# Antibody substitutions at the surface of a DUF4176 protein

The target was a DUF4176 domain-containing protein from Eubacteriales. Its site combined exposed loops with neighbouring strands and a short helical stretch, and the binder was an antibody Fv. All structures and binding effects described here were computed rather than measured.

Target sequence: MKSLIPAGSIVLLKNAVKRLMVIGVLQQKHSETANGIPAVYDYIGVPYPEGYIGADSAFLFNHEDIKDIVFTGFEDEEREGFLEILSTVYDSARETAEKEADETKEADETK

Starting heavy and light chains: VH: QVQLVESGGGVVQPGGSLRLSCAASGFTFSRYHMHWVRQVPGKGLEWVAIIRVDPSDKYYADSVQGRFTISRDNSKKTLFLRMNSLRAEDTAVYYCAKAILGTLTIEYWGQGTLVTVSS VL: DIQMTQSPSTLSASVGDRVTITCRASQGVLFFVAWYQQKPGKAPKLLIYKASILQSGVPSRFSGSGSGTEFTLTITSLQPEDFATYYCQQSFFGNTFGQGTKVEIK

Structure prediction before any mutation:
Amino acid sequence: MKSLIPAGSIVLLKNAVKRLMVIGVLQQKHSETANGIPAVYDYIGVPYPEGYIGADSAFLFNHEDIKDIVFTGFEDEEREGFLEILSTVYDSARETAEKEADETKEADETK
Amino acid sequence: QVQLVESGGGVVQPGGSLRLSCAASGFTFSRYHMHWVRQVPGKGLEWVAIIRVDPSDKYYADSVQGRFTISRDNSKKTLFLRMNSLRAEDTAVYYCAKAILGTLTIEYWGQGTLVTVSS
Amino acid sequence: DIQMTQSPSTLSASVGDRVTITCRASQGVLFFVAWYQQKPGKAPKLLIYKASILQSGVPSRFSGSGSGTEFTLTITSLQPEDFATYYCQQSFFGNTFGQGTKVEIK
Repeated sequence: MKSLIPAGSIVLLKNAVKRLMVIGVLQQKHSETANGIPAVYDYIGVPYPEGYIGADSAFLFNHEDIKDIVFTGFEDEEREGFLEILSTVYDSARETAEKEADETKEADETK
Repeated sequence: QVQLVESGGGVVQPGGSLRLSCAASGFTFSRYHMHWVRQVPGKGLEWVAIIRVDPSDKYYADSVQGRFTISRDNSKKTLFLRMNSLRAEDTAVYYCAKAILGTLTIEYWGQGTLVTVSS
Repeated sequence: DIQMTQSPSTLSASVGDRVTITCRASQGVLFFVAWYQQKPGKAPKLLIYKASILQSGVPSRFSGSGSGTEFTLTITSLQPEDFATYYCQQSFFGNTFGQGTKVEIK
């Protein structure tokens, strides 16, 4: 798992002028799928300083999109444990989705 | 109440340089992000640059990156645009603009100053 | 490299009409869109910011909506002073203006 920055961090994305506050990590976007697997983004953020003001205020992005880390959020052992669990759940979900996609592909070919 | 007065426009040859100034009054200048926006006469608006309340925090449109420098003097309540390596396509009216407090959104515009780049 | 595309480029309307102008961003910009009105020989005037917030002193017949990539400016009862050019602008990825929509008398 890449070294993700913590929730509560404030970042500036490449080519952006608006800062974001990270409010979550390893977020699935269910409206975007590839081979039956929802797209996974490293982060979900909200505008800084406005914060969360509704579903339309959230922005999904990846670590590679970050230009500057303006402020690094709080880190501790609880956070590290959470990331370990989340990583395991994500890997299991990917394996399941890939198995289901392979089964669908085989069924279509048999028809 | 809020006033933004641009100056320093004029005719310059390609490859030349020019410095625009914008005198601000009617608000606490140092608390606001400031912009330059340009408009070719009869054409649409093109954003040029922003300088935030921290004067080192600047961003430029791709079309002017490396050639133009935005700066501010908070004690003199003045915004500047230094334009180097000018090209024909830089010919436009240049507006100084003030953002809404705490946002990047332009609220007030000056009257503009015309820059003409021609030989 | 974000683009803002306005539609239509020109709009013919009569006093009293409902006018709708749309703006599409090439990437999501959340709600960081503003709308400006410009009359010939004048500087632009802010109408709407953060997609839907009406600027002080702007008549209530103006409204804005949208988020992400699709944004709309609406004039519910067009007045003679509303014949002008309208611009959208995003302020999330740098700043980008749309190409403008000229509203003309029919």

Numbering is sequential along each chain and follows no antibody scheme. Both antibody chains met the target loop from Asn15 to Arg19, while the light chain also covered a patch comprising target Pro47, Ile53, Ser57 and Phe59, bordered by target Glu50 and Asp56. Each substitution was made on the best design so far.

## Around target Asn15 to Arg19

With heavy Arg52Tyr, predicted binding went down relative to the starting design. This CDR-H2 arginine had hydrogen-bonded to the backbone of target Val17, despite lying near the like charge of target Arg19. The tyrosine variant could not be placed reliably, so loss of that bond remained only a possible explanation.

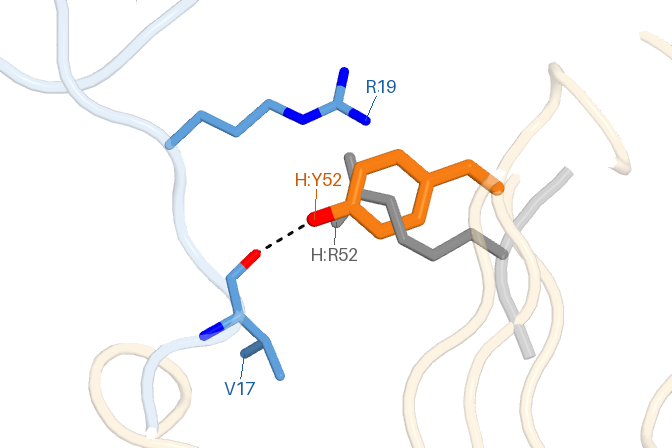
Heavy Arg52Tyr is shown with target Val17 and Arg19, with the old side chain gray, the new one orange and target residues blue. Only one of the repeated predictions is pictured each time, with dashes for its possible hydrogen bonds; a bond that most other predictions lack is treated as absent in the text.

The heavy Tyr32His variant's predicted affinity probably stayed level with that of the starting design. Neither residue at this CDR-H1 position touched the target consistently. Heavy Arg52 gained contact with target Arg19, and heavy Leu104 with target Lys18, without evident benefit, and tyrosine was retained.

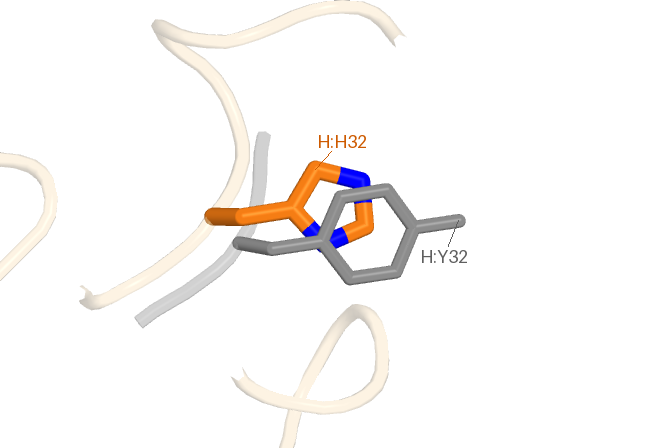
Heavy Tyr32His is shown, with no target residue near enough to draw.

Following light Gly94Phe, computed affinity increased over that of the starting design. This CDR-L3 position kept its backbone hydrogen bond to target Asn15, and the new ring lay against target Asn15, Ala16 and Val17, plausibly burying surface that glycine had left uncovered. Light Phe93 also reached target Asn15, and heavy Leu104 reached target Lys18. The substitution was carried forward.

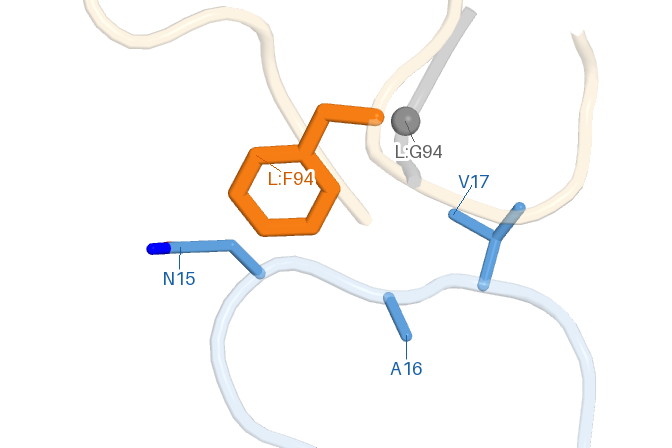
Light Gly94Phe is shown with target Asn15, Ala16 and Val17.

What heavy Arg52Ser did to predicted binding was weaken it greatly. In the best design so far, the arginine's only noted interaction was its proximity to target Arg19, and the serine variant had no dependable placement. Removing a like charge might have helped, so the contacts did not explain the loss.

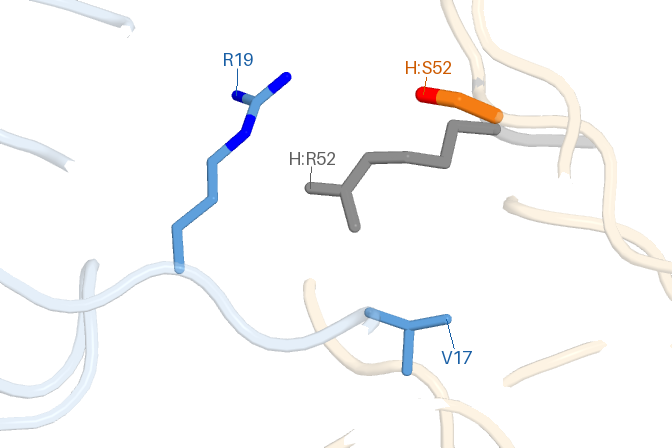
Heavy Arg52Ser is overlaid on the earlier design's pose, with target Val17 and Arg19.

With heavy Arg52Glu, modelled binding went down sharply. Glutamate could in principle have turned repulsion from target Arg19 into a salt bridge, but no credible bound arrangement emerged. Aromatic, small polar and acidic replacements had all fared worse, suggesting that arginine's reach or hydrogen bonding outweighed its charge penalty.

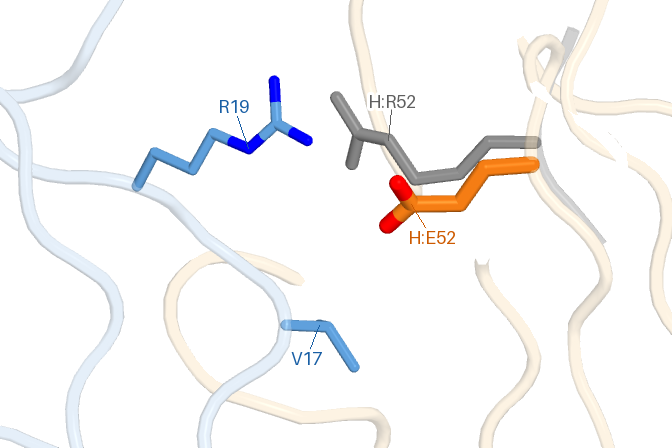
Heavy Arg52Glu is overlaid on the earlier design's pose, with target Val17 and Arg19.

The heavy Leu104Gln variant's computed affinity probably sank below that of the best design so far. Leucine in CDR-H3 had rested against target Val17 and Lys18, whereas glutamine touched only the valine. A polar amide was presumably a poorer partner for valine and the aliphatic stem of lysine.

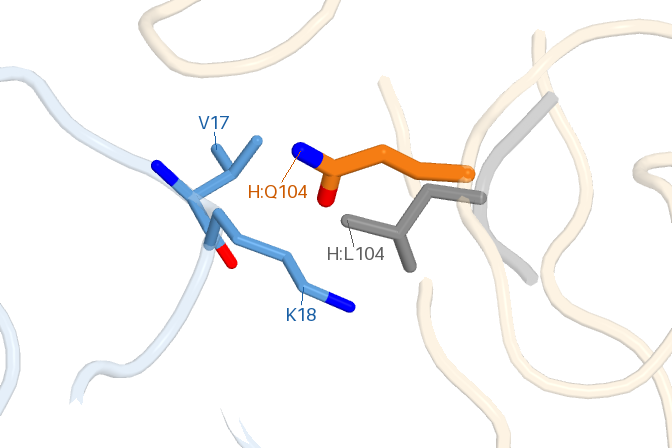
Heavy Leu104Gln is shown with target Val17 and Lys18.

Following light Phe93Pro, predicted affinity decreased markedly against the best design so far. The CDR-L3 phenylalanine had contacted target Asn15 and Ala16, while the variant's position on the target was uncertain. Proline removed the aromatic ring and may also have distorted the backbone between light Phe92 and Phe94, both hydrogen-bonding partners of the target loop.

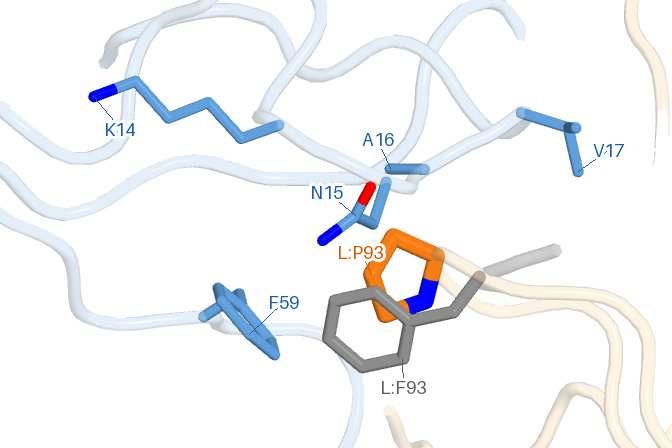
Light Phe93Pro is overlaid on the earlier design's pose, with target Lys14, Asn15, Ala16, Val17 and Phe59.

## Near target Glu50 and Val17

The effect of heavy Thr103Asp was to strengthen predicted binding. Threonine in CDR-H3 had made no persistent target contact, and aspartate lay near target Glu50, a pairing of negative charges that would ordinarily be unfavourable. The contacts therefore did not account for the gain. The substitution was carried forward alongside light Gly94Phe.

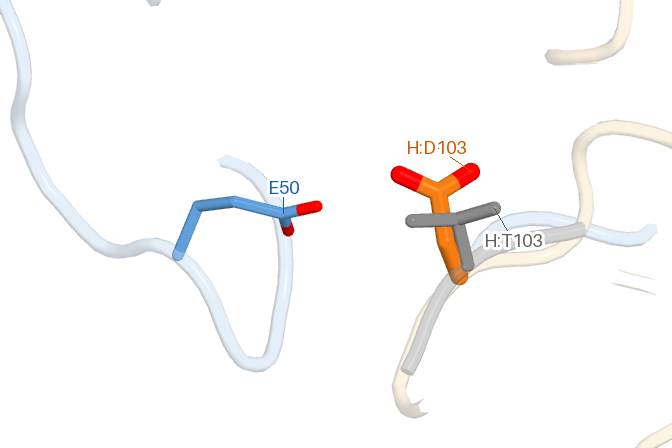
Heavy Thr103Asp is shown with target Glu50.

With light Asn95Phe, computed binding went down. Asparagine had only grazed target Val17, and phenylalanine made fuller contact with it, but light Phe93 exchanged its contact with target Asn15 for one with target Phe59. Another bulky ring in CDR-L3 may have disturbed the fit of its neighbours.

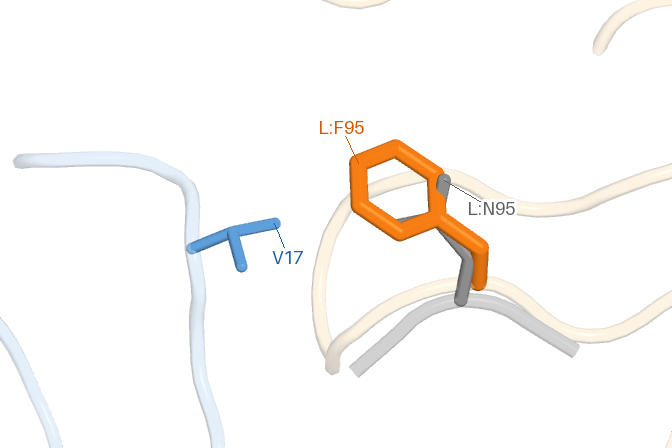
Light Asn95Phe is shown with target Val17.

The light Lys50Arg variant's predicted affinity probably stayed level with that of the best design so far. Both CDR-L2 residues lay against target Glu50 and formed a salt bridge with it, suggesting that either cation served. Arginine also approached the like charge of target Lys18, and light Phe32 lost contact with target Glu50. Lysine was retained.

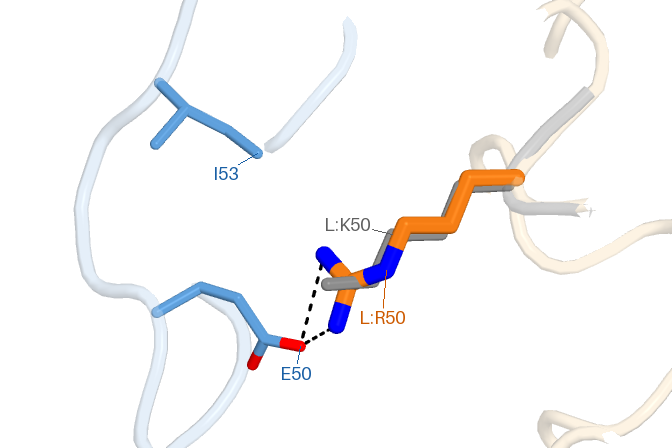
Light Lys50Arg is shown with target Glu50 and Ile53.

## The CDR-L1 and CDR-L3 surface

Following light Phe31Trp, modelled affinity decreased relative to the best design so far. Both rings at this CDR-L1 position contacted target Pro47, Ile53 and Ser57. The unchanged partners offered no explanation, although the larger indole may have fitted the patch less comfortably.

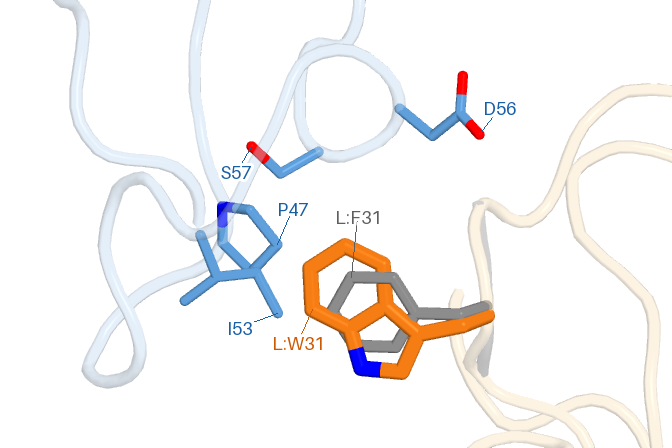
Light Phe31Trp is shown with target Pro47, Ile53, Asp56 and Ser57.

What light Phe94Pro did to predicted binding was weaken it severely. Proline still touched target Asn15, Ala16 and Val17, but the backbone hydrogen bond to target Asn15 disappeared, as did the contact of light Phe93 with that residue. Unlike glycine and phenylalanine, proline has no backbone amide hydrogen to donate, and side-chain contact apparently could not compensate.

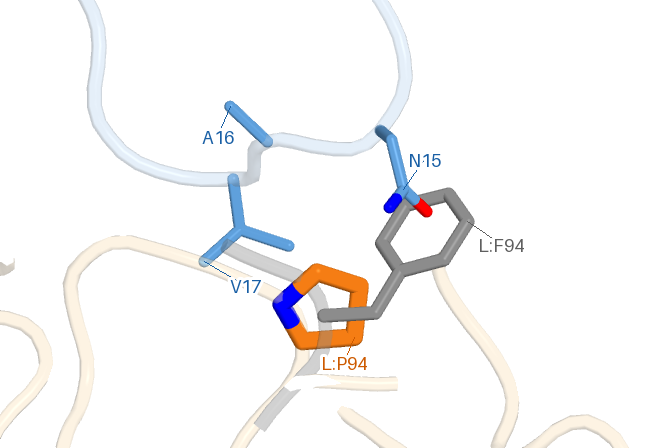
Light Phe94Pro is shown with target Asn15, Ala16 and Val17.

With light Phe31Tyr, predicted binding went up. Tyrosine kept the contacts with target Pro47, Ile53 and Ser57, and no new hydrogen bond appeared to explain the gain. It may have preserved the fit of a single ring, unlike tryptophan, while its hydroxyl suited the polar border of the patch. The substitution was carried forward.

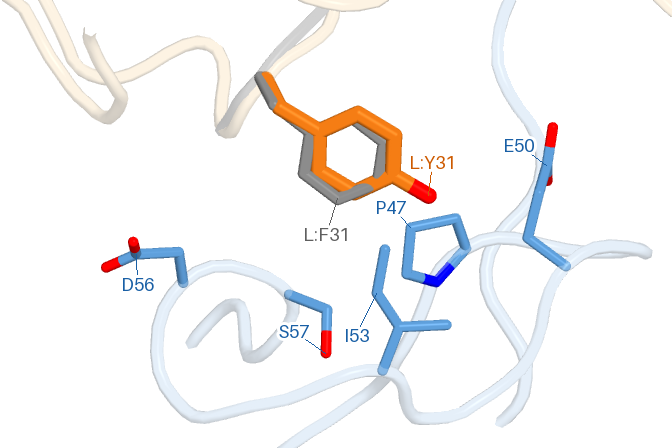
Light Phe31Tyr is shown with target Pro47, Glu50, Ile53, Asp56 and Ser57.

The light Leu30Lys variant's computed affinity probably sank far below that of the best design so far. Leucine in CDR-L1 had covered target Pro47, Ser57 and Phe59. Lysine kept only the last, while hydrogen-bonding to the backbone of target Ala58. Light Tyr31 lost contact with target Pro47, light Phe32 with target Glu50, and light Ser67 lost its hydrogen bond to target Asp56. New contacts of light Phe32 with target Phe59 and light Phe92 with target Ala16 did not compensate. The charge appeared to unsettle this largely nonpolar cluster.

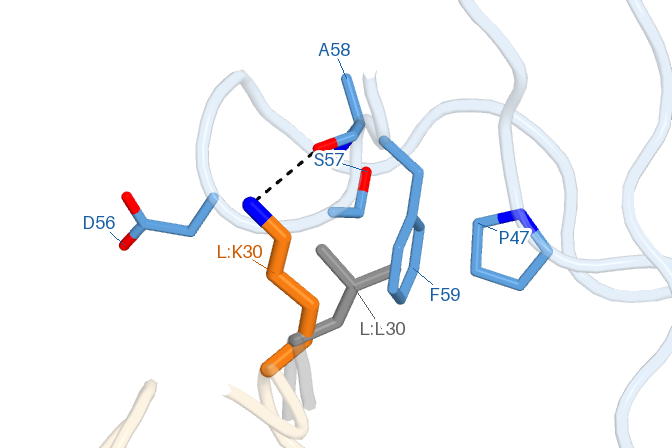
Light Leu30Lys is shown with target Pro47, Asp56, Ser57, Ala58 and Phe59.

Following light Phe32Lys, predicted affinity decreased steeply against the best design so far. The CDR-L1 ring had lain against target Lys18, Pro47 and Glu50, and the variant yielded no trustworthy complex. Any attraction to target Glu50 was perhaps outweighed by lost aromatic packing and repulsion from target Lys18.

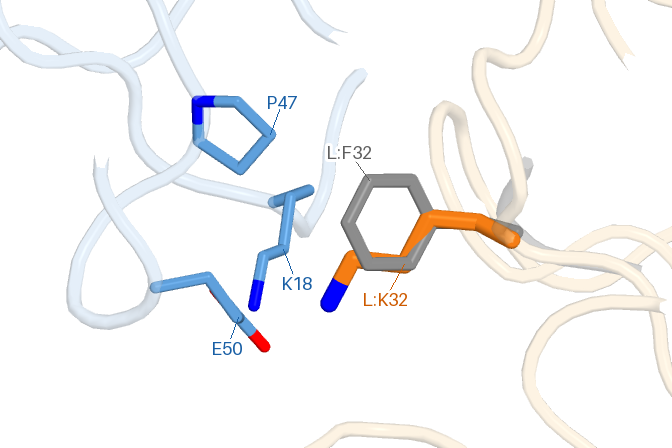
Light Phe32Lys is overlaid on the earlier design's pose, with target Lys18, Pro47 and Glu50.

The effect of light Phe92Gln was to weaken modelled binding greatly. This CDR-L3 phenylalanine had formed backbone hydrogen bonds with target Val17 and Lys18 while contacting target Lys18, Leu20 and Phe59. Glutamine could in principle make the same backbone bonds, yet the variant could not be positioned with confidence, suggesting that the ring anchored this segment.

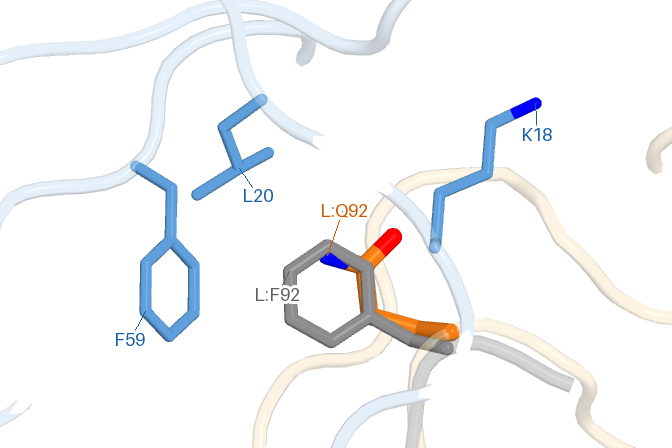
Light Phe92Gln is shown with target Lys18, Leu20 and Phe59.

## The interface as a whole

The best design overall combined light Gly94Phe, heavy Thr103Asp and light Phe31Tyr. It was predicted to bind far better than the starting design, and its interface was modelled with moderate confidence.

Final heavy and light chains: VH: QVQLVESGGGVVQPGGSLRLSCAASGFTFSRYHMHWVRQVPGKGLEWVAIIRVDPSDKYYADSVQGRFTISRDNSKKTLFLRMNSLRAEDTAVYYCAKAILGDLTIEYWGQGTLVTVSS VL: DIQMTQSPSTLSASVGDRVTITCRASQGVLYFVAWYQQKPGKAPKLLIYKASILQSGVPSRFSGSGSGTEFTLTITSLQPEDFATYYCQQSFFFNTFGQGTKVEIK

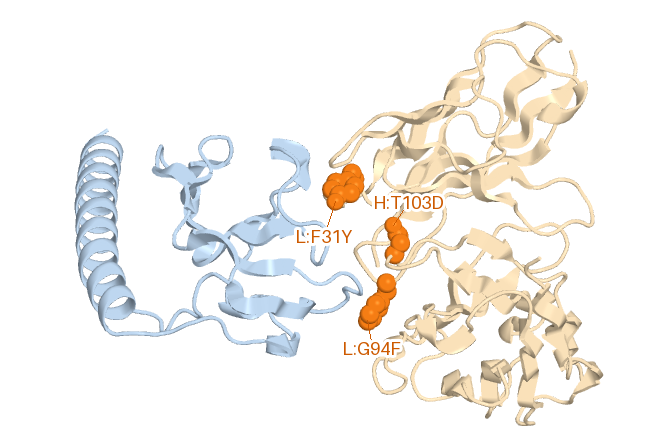
The final complex is shown with the target pale blue, the binder pale orange and the side chains that differ from the start as orange spheres.

Along target Asn15 to Lys18, the predictions favoured backbone pairing through light positions 92 and 94, with phenylalanines at light 92, 93 and 94, supported by nonpolar heavy Leu104 and the long, basic heavy Arg52. Over the patch around target Pro47, they favoured aliphatic light Leu30, aromatic light Phe32 and tyrosine at light 31. Near target Glu50, they accepted lysine or arginine at light 50 and preferred aspartate to threonine at heavy 103, for reasons that remained unclear.

The predictions disfavoured proline at light 93 or 94, lysine at light 30 or 32, glutamine at light 92 or heavy 104, and every tested replacement of heavy Arg52. Added bulk was favoured at light 94, where it covered the target loop and preserved the backbone bond, but not as tryptophan at light 31 or phenylalanine at light 95.